Mutating a minibinder against a SnoaL-like polyketide cyclase

The target, a SnoaL-like polyketide cyclase from Actinomycetes: MSDDITRLVGAWKALWNGDFGDVDELIAPDVRVHAALADGGDGSAIDDAKAMTGWVAQLRGPLPDLVFDIEVGPIVQDDLLALRWRATGTYGGGFPGAGAPVGTPVDFTGVDLLRVRDGQIVEYWLNSDMLLLLTQLCVQPTEPSAI

The starting binder, 94 residues long: HRRRRRRRRRRLRRQLDALEYVERRFARRIRELERTLRRYERELRRARRYGDGGGGAVAAAAAKVDAARRRLEYLRNVRKNIRYQKREVEAALA

Predicted starting complex, target first:
């Protein structure tokens, strides 16, 4: 694995672990994000480094000790890089609709697919197992109207 | 020691600057959604007053109000959590 890829993966992991010090160097100015977001969005509003920082800060708010680790990868082909990660932490409160008490452990996984150009991330596809997280936090869907 | 401490402080200041920018963006989103919610609430009142008795228009308007309220609560919680993260960085800079 090249030193450039090692550095990029390290900076990416650091970002998701709450270190924003290199975000402007890591994230391309017109990054495209594809993700199913908790608010129903598709990621398209996450279109620069500052929006990326906001997304990470949003996730880490209720999970202030969340730690992302790489389980598999990087897998590299051409300008694409894939990672399987695992995130572990403790619920700190403040997630809307959560029934779990503060202190509840969380443990969930996902896959990142990253397109890299000129040492920066230009495109990001996220598939995460958010059902695990929402289940662990006891977030209940709005019950459909019983007719 | 002194050079490492300076690099650490510069990194923390960049992180604080990023959090301040993000907080301002969420504050703007909250204000925009508050305006949208007020508009949806007026639409719901109008549907209740002048809508037909079928309930479809009232139900549609009520759903928009409920969705906007849930989203507003979420954004306010996010902003609160960003402020908490800022305080931690500020403490590390002190």
């Amino acid at each position: 694995m090249s030193d450039d890829i090692t550095r990029l993966v390290g900076a990416w992991k650091a970002l998701w672990n709450g270190d924003f010090g290199d975000v402007d160097e890591l994230i391309a100015p017109d990054v495209r994000v594809h993700a199913a977001l908790a608010d129903g969005g598709d990621g398209s509003a996450i279109d620069d480094a500052k929006a990326m920082t906001g997304w990470v800060a949003q996730l880490r708010g209720p999970l202030p000790d969340l730690v992302f680790d790489i389980e598999v990868g990087p897998i590299v082909q051409d300008d694409l890089l894939a990672l399987r990660w695992r995130a572990t932490g403790t619920y700190g409160g403040g997630f809307p609709g959560a029934g779990a008490p503060v202190g509840t452990p969380v443990d969930f996984t996902g896959v990142d697919l990253l397109r890299v150009r000129d040492g920066q991330i230009v495109e990001y596809w996220l598939n995460s197992d958010m059902l695990l997280l929402l289940t662990q936090l006891c977030v209940q869907p709005t019950e459909p109207s019983a007719i | 020691h002194r050079r490492r401490r300076r690099r650490r402080r510069r990194r923390l200041r960049r992180q604080l600057d990023a959090l301040e920018y993000v907080e301002r963006r969420f504050a703007r989103r909250i204000r925009e959604l508050e305006r949208t919610l007020r508009r949806y609430e007026r639409e719901l009142r109008r549907a209740r007053r002048y809508g037909d008795g079928g309930g479809g228009a009232v139900a549609a308007a009520a759903a928009k109000v409920d969705a906007a309220r849930r989203r507003l609560e979420y954004l306010r919680n996010v902003r609160k959590n960003i402020r908490y993260q800022k305080r931690e960085v500020e403490a590390a800079l002190a």

The site spans an acidic target loop from Gly18 to Asp22, which includes Phe20, a helical stretch from Lys50 to Gly61, and nearby loop residues such as Pro96. The binder's first helix meets the acidic loop and the target helix, while its second lies by the target's Gln58 and Pro96. All structures and binding effects here are computed, not measured.

Y74H changes a second-helix tyrosine that hydrogen-bonds to the target's Gln58 and rests against it and Pro96. The mutant scores below the starting design and cannot be placed reliably on the target. Histidine may be too small and polar for this patch.

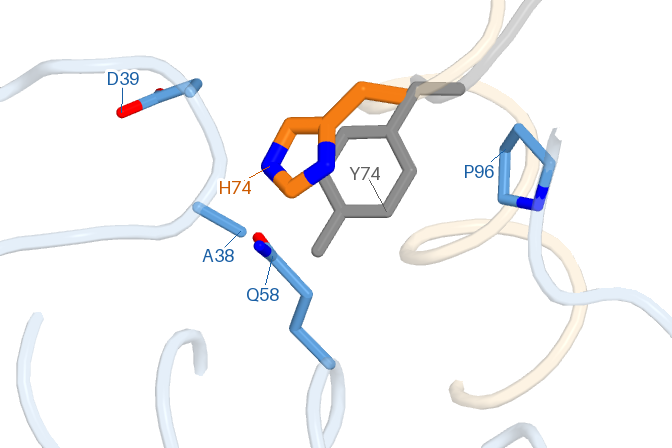
Y74H overlaid on the earlier pose, with the old side chain gray, the new one orange, and target residues including Gln58 and Pro96 blue. These views use one predicted model apiece and draw its polar contacts as dashes; some don't hold up in repeat predictions, and the text doesn't count them.

A18V enlarges a first-helix alanine touching the target's Phe20. The score hardly moves, so alanine stays. Valine also reaches the target's Thr53, apparently to little effect.

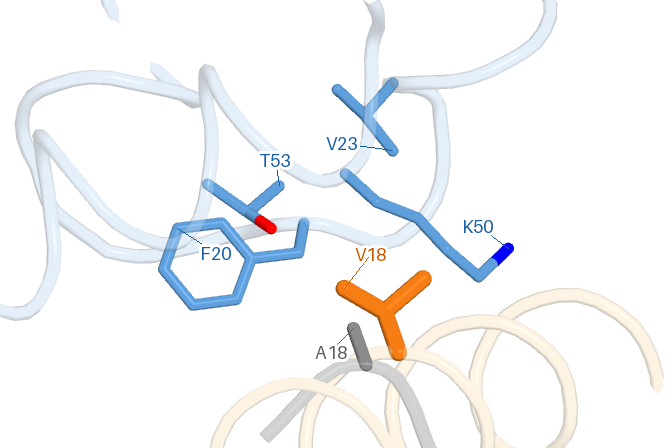
A18V beside target Phe20, Val23, Lys50 and Thr53.

R25E reverses the charge of a first-helix arginine that pairs with the target's Asp48 and touches Ala51. This mutant is superior by the score and becomes the best design so far. Glutamate has no lasting target contact, so the contacts do not explain the gain.

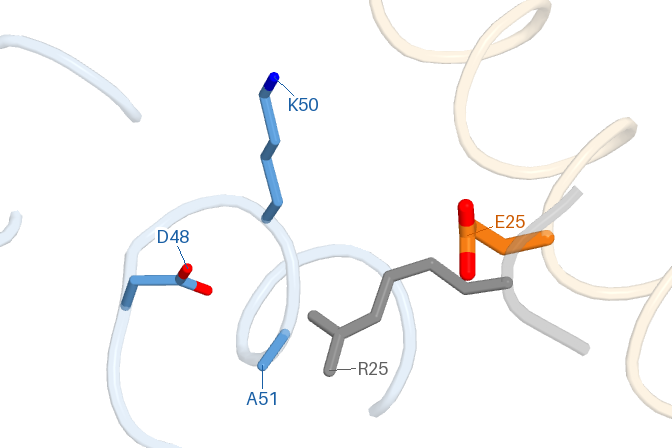
R25E near target Asp48, Lys50 and Ala51.

On that background, R11V replaces a first-helix arginine salt-bridged to the target's Asp19 and Asp22. It scores far below the best design so far, with no dependable binding mode. A short, neutral side chain presumably cannot hold the acidic loop.

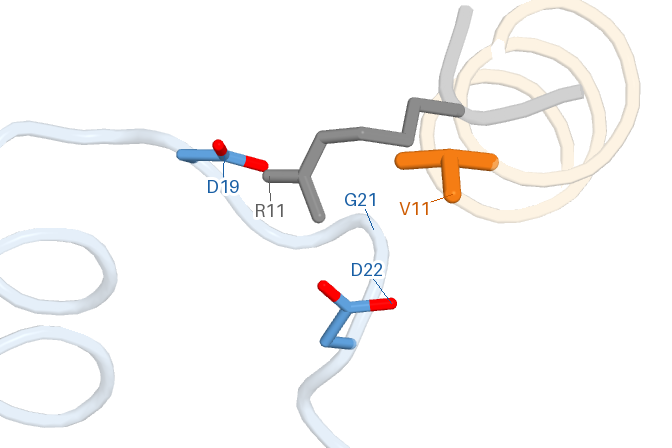
R11V with target Asp19, Gly21 and Asp22.

F26Y adds a hydroxyl to a first-helix ring lying on the target's Gly54 and Gln58. By the score, it is inferior. Tyrosine hydrogen-bonds to the Gly54 backbone and to Gln58 but stops packing against the latter; the new bonds may not repay the cost of stripping water from the hydroxyl.

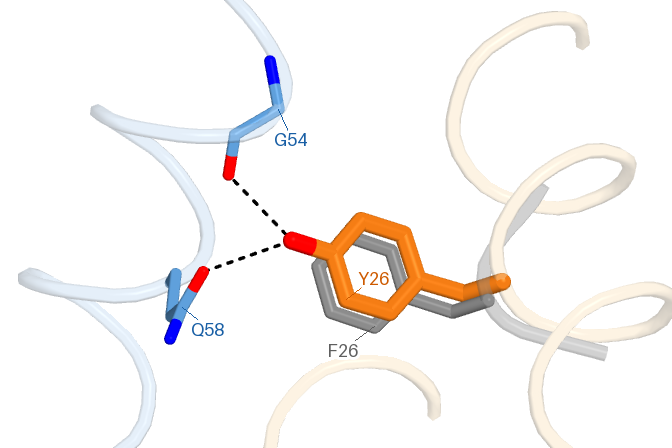
F26Y beside target Gly54 and Gln58.

R11L puts leucine in place of the arginine bridging the target's Asp19 and Asp22. The mutant scores below the best design so far. Leucine only grazes Asp22, and hydrophobic bulk seems a poor substitute for charge.

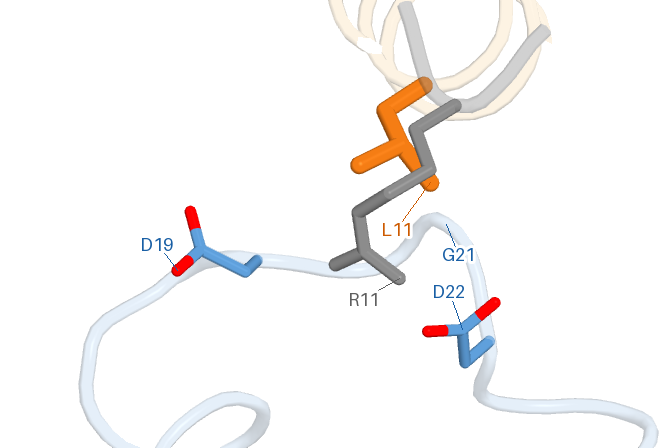
R11L near target Asp19, Gly21 and Asp22.

Y74K replaces the tyrosine that now bonds to the target's Gln58 backbone and lies against Gln58, Pro62 and Pro96. The result is far inferior by the score, and its placement is uncertain. A flexible, charged chain probably suits these prolines much less than a flat ring does.

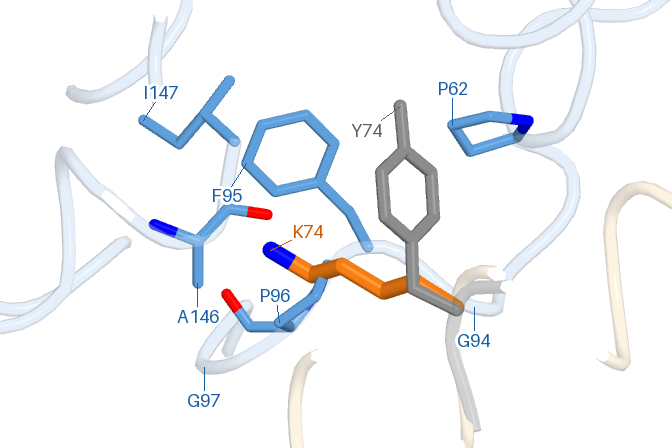
Y74K overlaid on the earlier pose, near target Pro62, Phe95 and Pro96.

R11K swaps one basic residue for another at the salt bridges to the target's Asp19 and Asp22. It scores about level with the best design so far, and arginine stays. Lysine preserves the bridges, and binder Gln15 gains a hydrogen bond to the target's Gly21 backbone. Positive charge appears to be what counts.

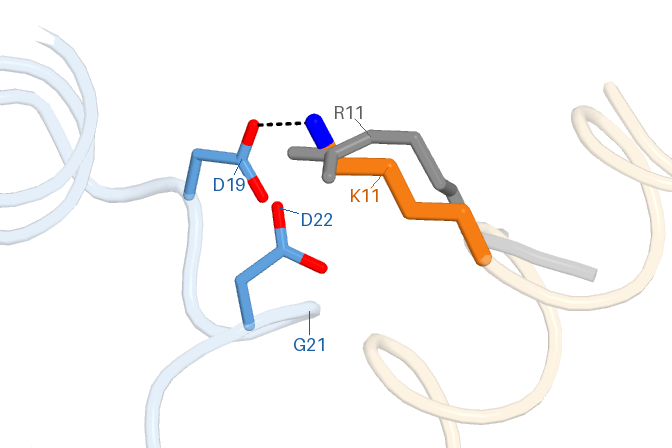
R11K with target Asp19, Gly21 and Asp22.

V22I adds a carbon to a first-helix valine contacting the target's Thr53 and Gly54. The score is essentially unchanged, and the mutation is not kept. Isoleucine packs against Thr53 alone, so its extra bulk finds no new partner.

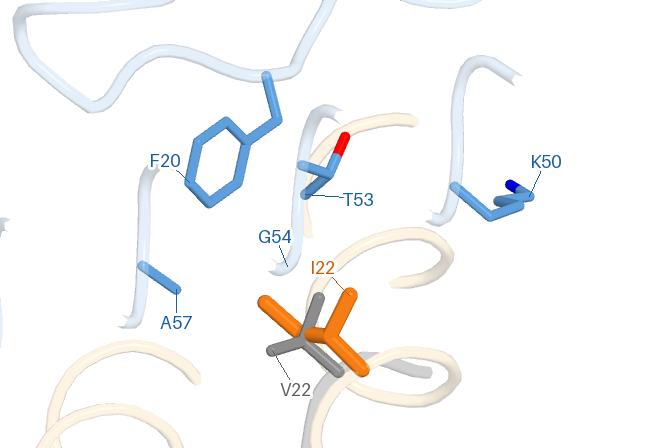
V22I among target Phe20, Thr53, Gly54 and Ala57.

R11M substitutes methionine for the arginine paired with the target's Asp19 and Asp22. This mutant is inferior by the score. Methionine merely brushes the target's Gly21 and Asp22, suggesting that length and flexibility are insufficient without charge.

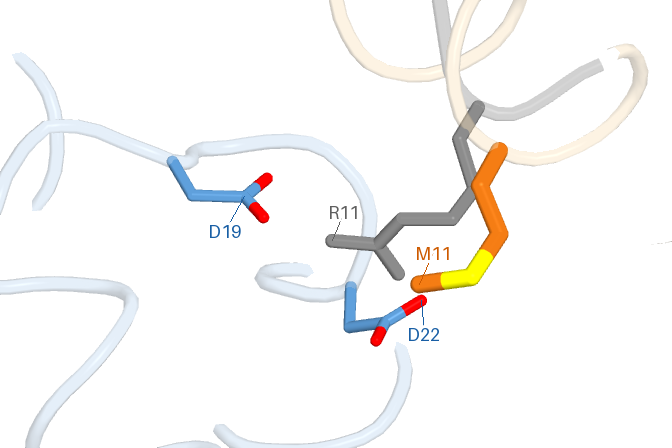
R11M beside target Asp19 and Asp22.

Y74F removes the hydroxyl from the tyrosine that bonds to the target's Gln58 backbone and touches Gln58, Pro62 and Pro96. It scores above the best design so far and is carried forward. Phenylalanine keeps the packing without the hydrogen bond, so the hydrophobic ring is probably what this patch favors.

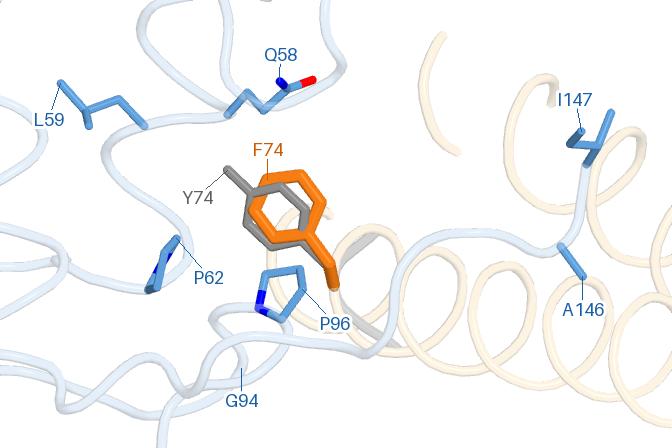
Y74F among target Gln58, Pro62 and Pro96.

Q85Y replaces a second-helix glutamine that now only skims the target's Gly18. The mutant scores far below the best design so far, and no convincing complex emerges. Losing so slight a contact hardly explains that; perhaps the ring lacks room.

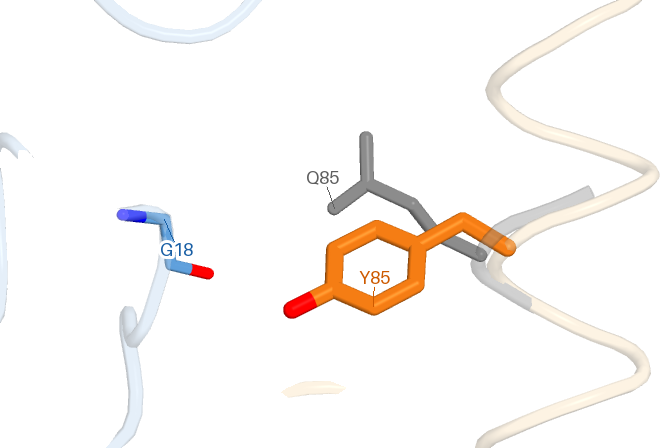
Q85Y overlaid on the earlier pose, near target Gly18.

V78S puts serine in place of a second-helix valine resting on the target's Gln58. It is inferior by the score. Serine still touches Gln58, but its smaller, polar surface probably packs less well.

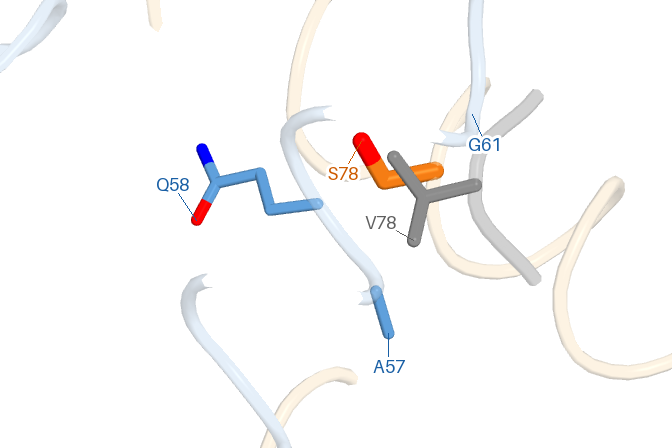
V78S beside target Ala57, Gln58 and Gly61.

E73N neutralizes a second-helix glutamate with no persistent target contact. The mutant is superior by the score and becomes the best design so far. Asparagine just brushes the target's Gly94, too little to explain the gain, though shedding negative charge near an acidic target may help.

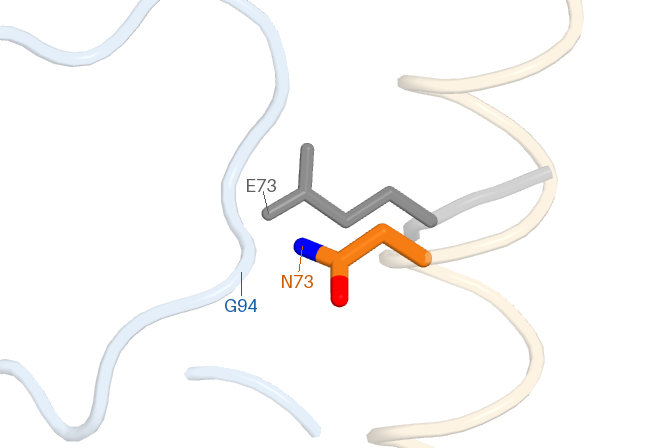
E73N near target Gly94.

V22L replaces the valine that now packs only against the target's Thr53. It scores far above the best design so far and is kept. Leucine spans the target's Phe20 and Thr53, while binder Arg71 gains a hydrogen bond to target Gln58 and binder Val78 reaches target Ala57. Branching farther from the backbone than isoleucine, leucine probably fills this space better and helps seat both helices.

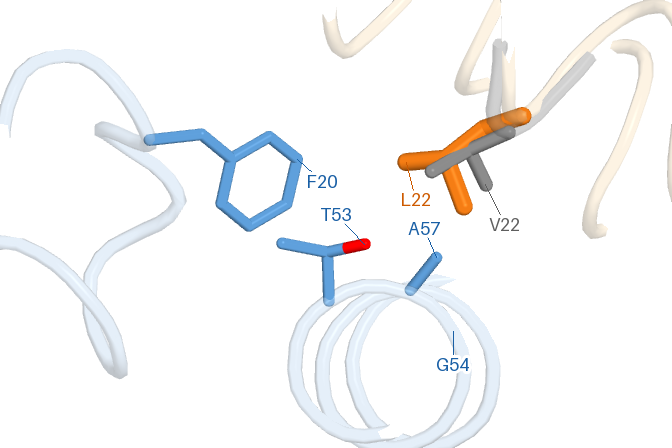
V22L among target Phe20, Thr53, Gly54 and Ala57.

V78S returns on this background, where the valine contacts the target's Ala57 and Gln58. The mutant scores below the best design so far. Serine hydrogen-bonds to the Gln58 backbone, but the packing disappears, as do the bonds from binder Arg29 and Arg71 to Gln58. Nonpolar contact again seems preferable.

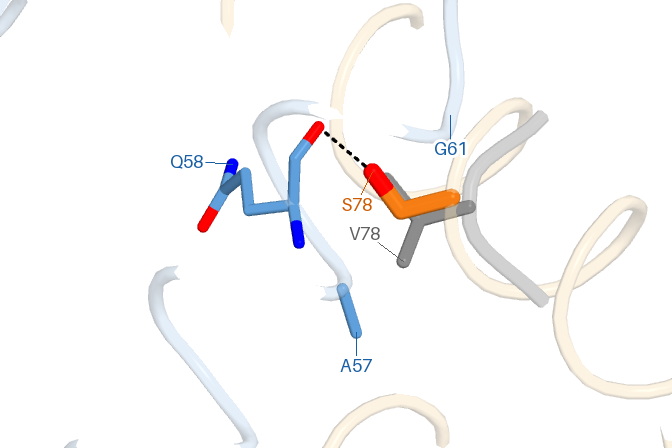
V78S with target Ala57, Gln58 and Gly61.

D66L replaces a second-helix aspartate that has no regular partner on the target. The score stays about level, and aspartate is retained. Leucine finds no partner either, which likely explains the indifference.

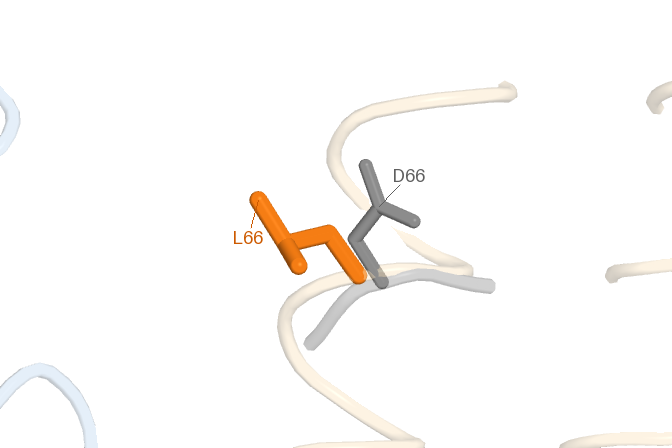
D66L, with no target residue near enough to draw.

L22A trims the leucine lying against the target's Phe20 and Thr53. By the score, it is far inferior. Alanine loses Phe20 and scarcely reaches Thr53, and binder Arg71 loses its bond to target Gln58. New contacts from binder Arg14 and Gln15 to target Gly21 apparently cannot offset the missing hydrophobic bulk.

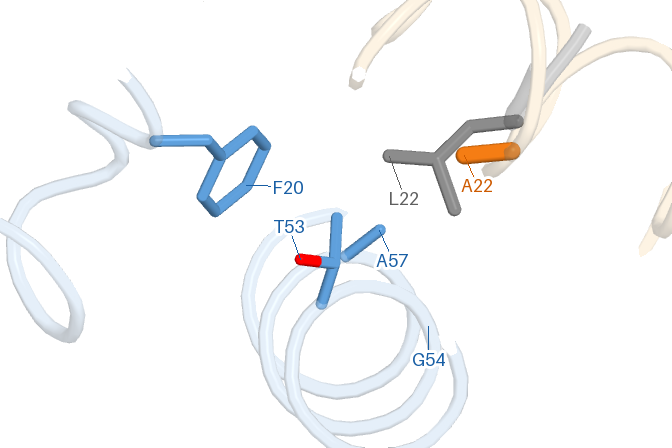
L22A among target Phe20, Thr53, Gly54 and Ala57.

The best design overall carries V22L, R25E, E73N and Y74F. It scores far above the start, and its interface is predicted with confidence.

Its sequence: HRRRRRRRRRRLRRQLDALEYLEREFARRIRELERTLRRYERELRRARRYGDGGGGAVAAAAAKVDAARRRLNFLRNVRKNIRYQKREVEAALA

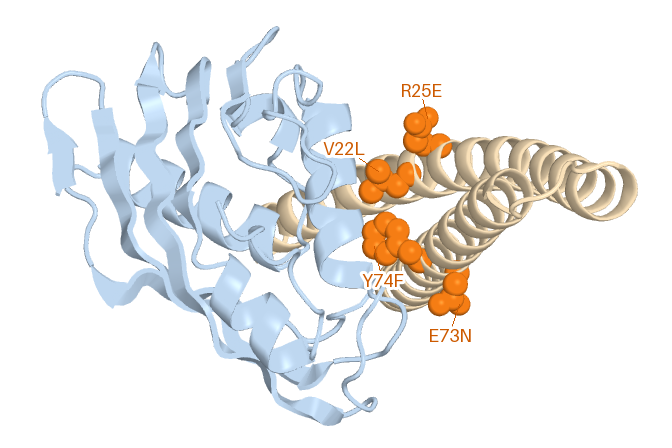
The final complex, with the target pale blue, the binder pale orange, and side chains that differ from the start as orange spheres.

The predictions favor a positive charge at binder position 11, arginine or lysine, facing the target's Asp19 and Asp22. They also favor well-fitted hydrophobic side chains: leucine at 22 against target Phe20 and Thr53, phenylalanine at 26 over Gly54 and Gln58, phenylalanine at 74 against Gln58, Pro62 and Pro96, and valine at 78 on Ala57 and Gln58. In the model, binder Arg14 and Gln15 add hydrogen bonds to the acidic loop's backbone, and Arg29 and Arg71 to target Gln58, though none was mutated. Binder Glu25 and Asn73 are preferred for less evident reasons.

For predicted binding, avoid a nonpolar residue at 11, alanine at 22, tyrosine at 26 or 85, histidine or lysine at 74, and serine at 78. Around the target's Gln58, positions 26, 74 and 78 all fare better with nonpolar packing than with a hydroxyl that adds a hydrogen bond.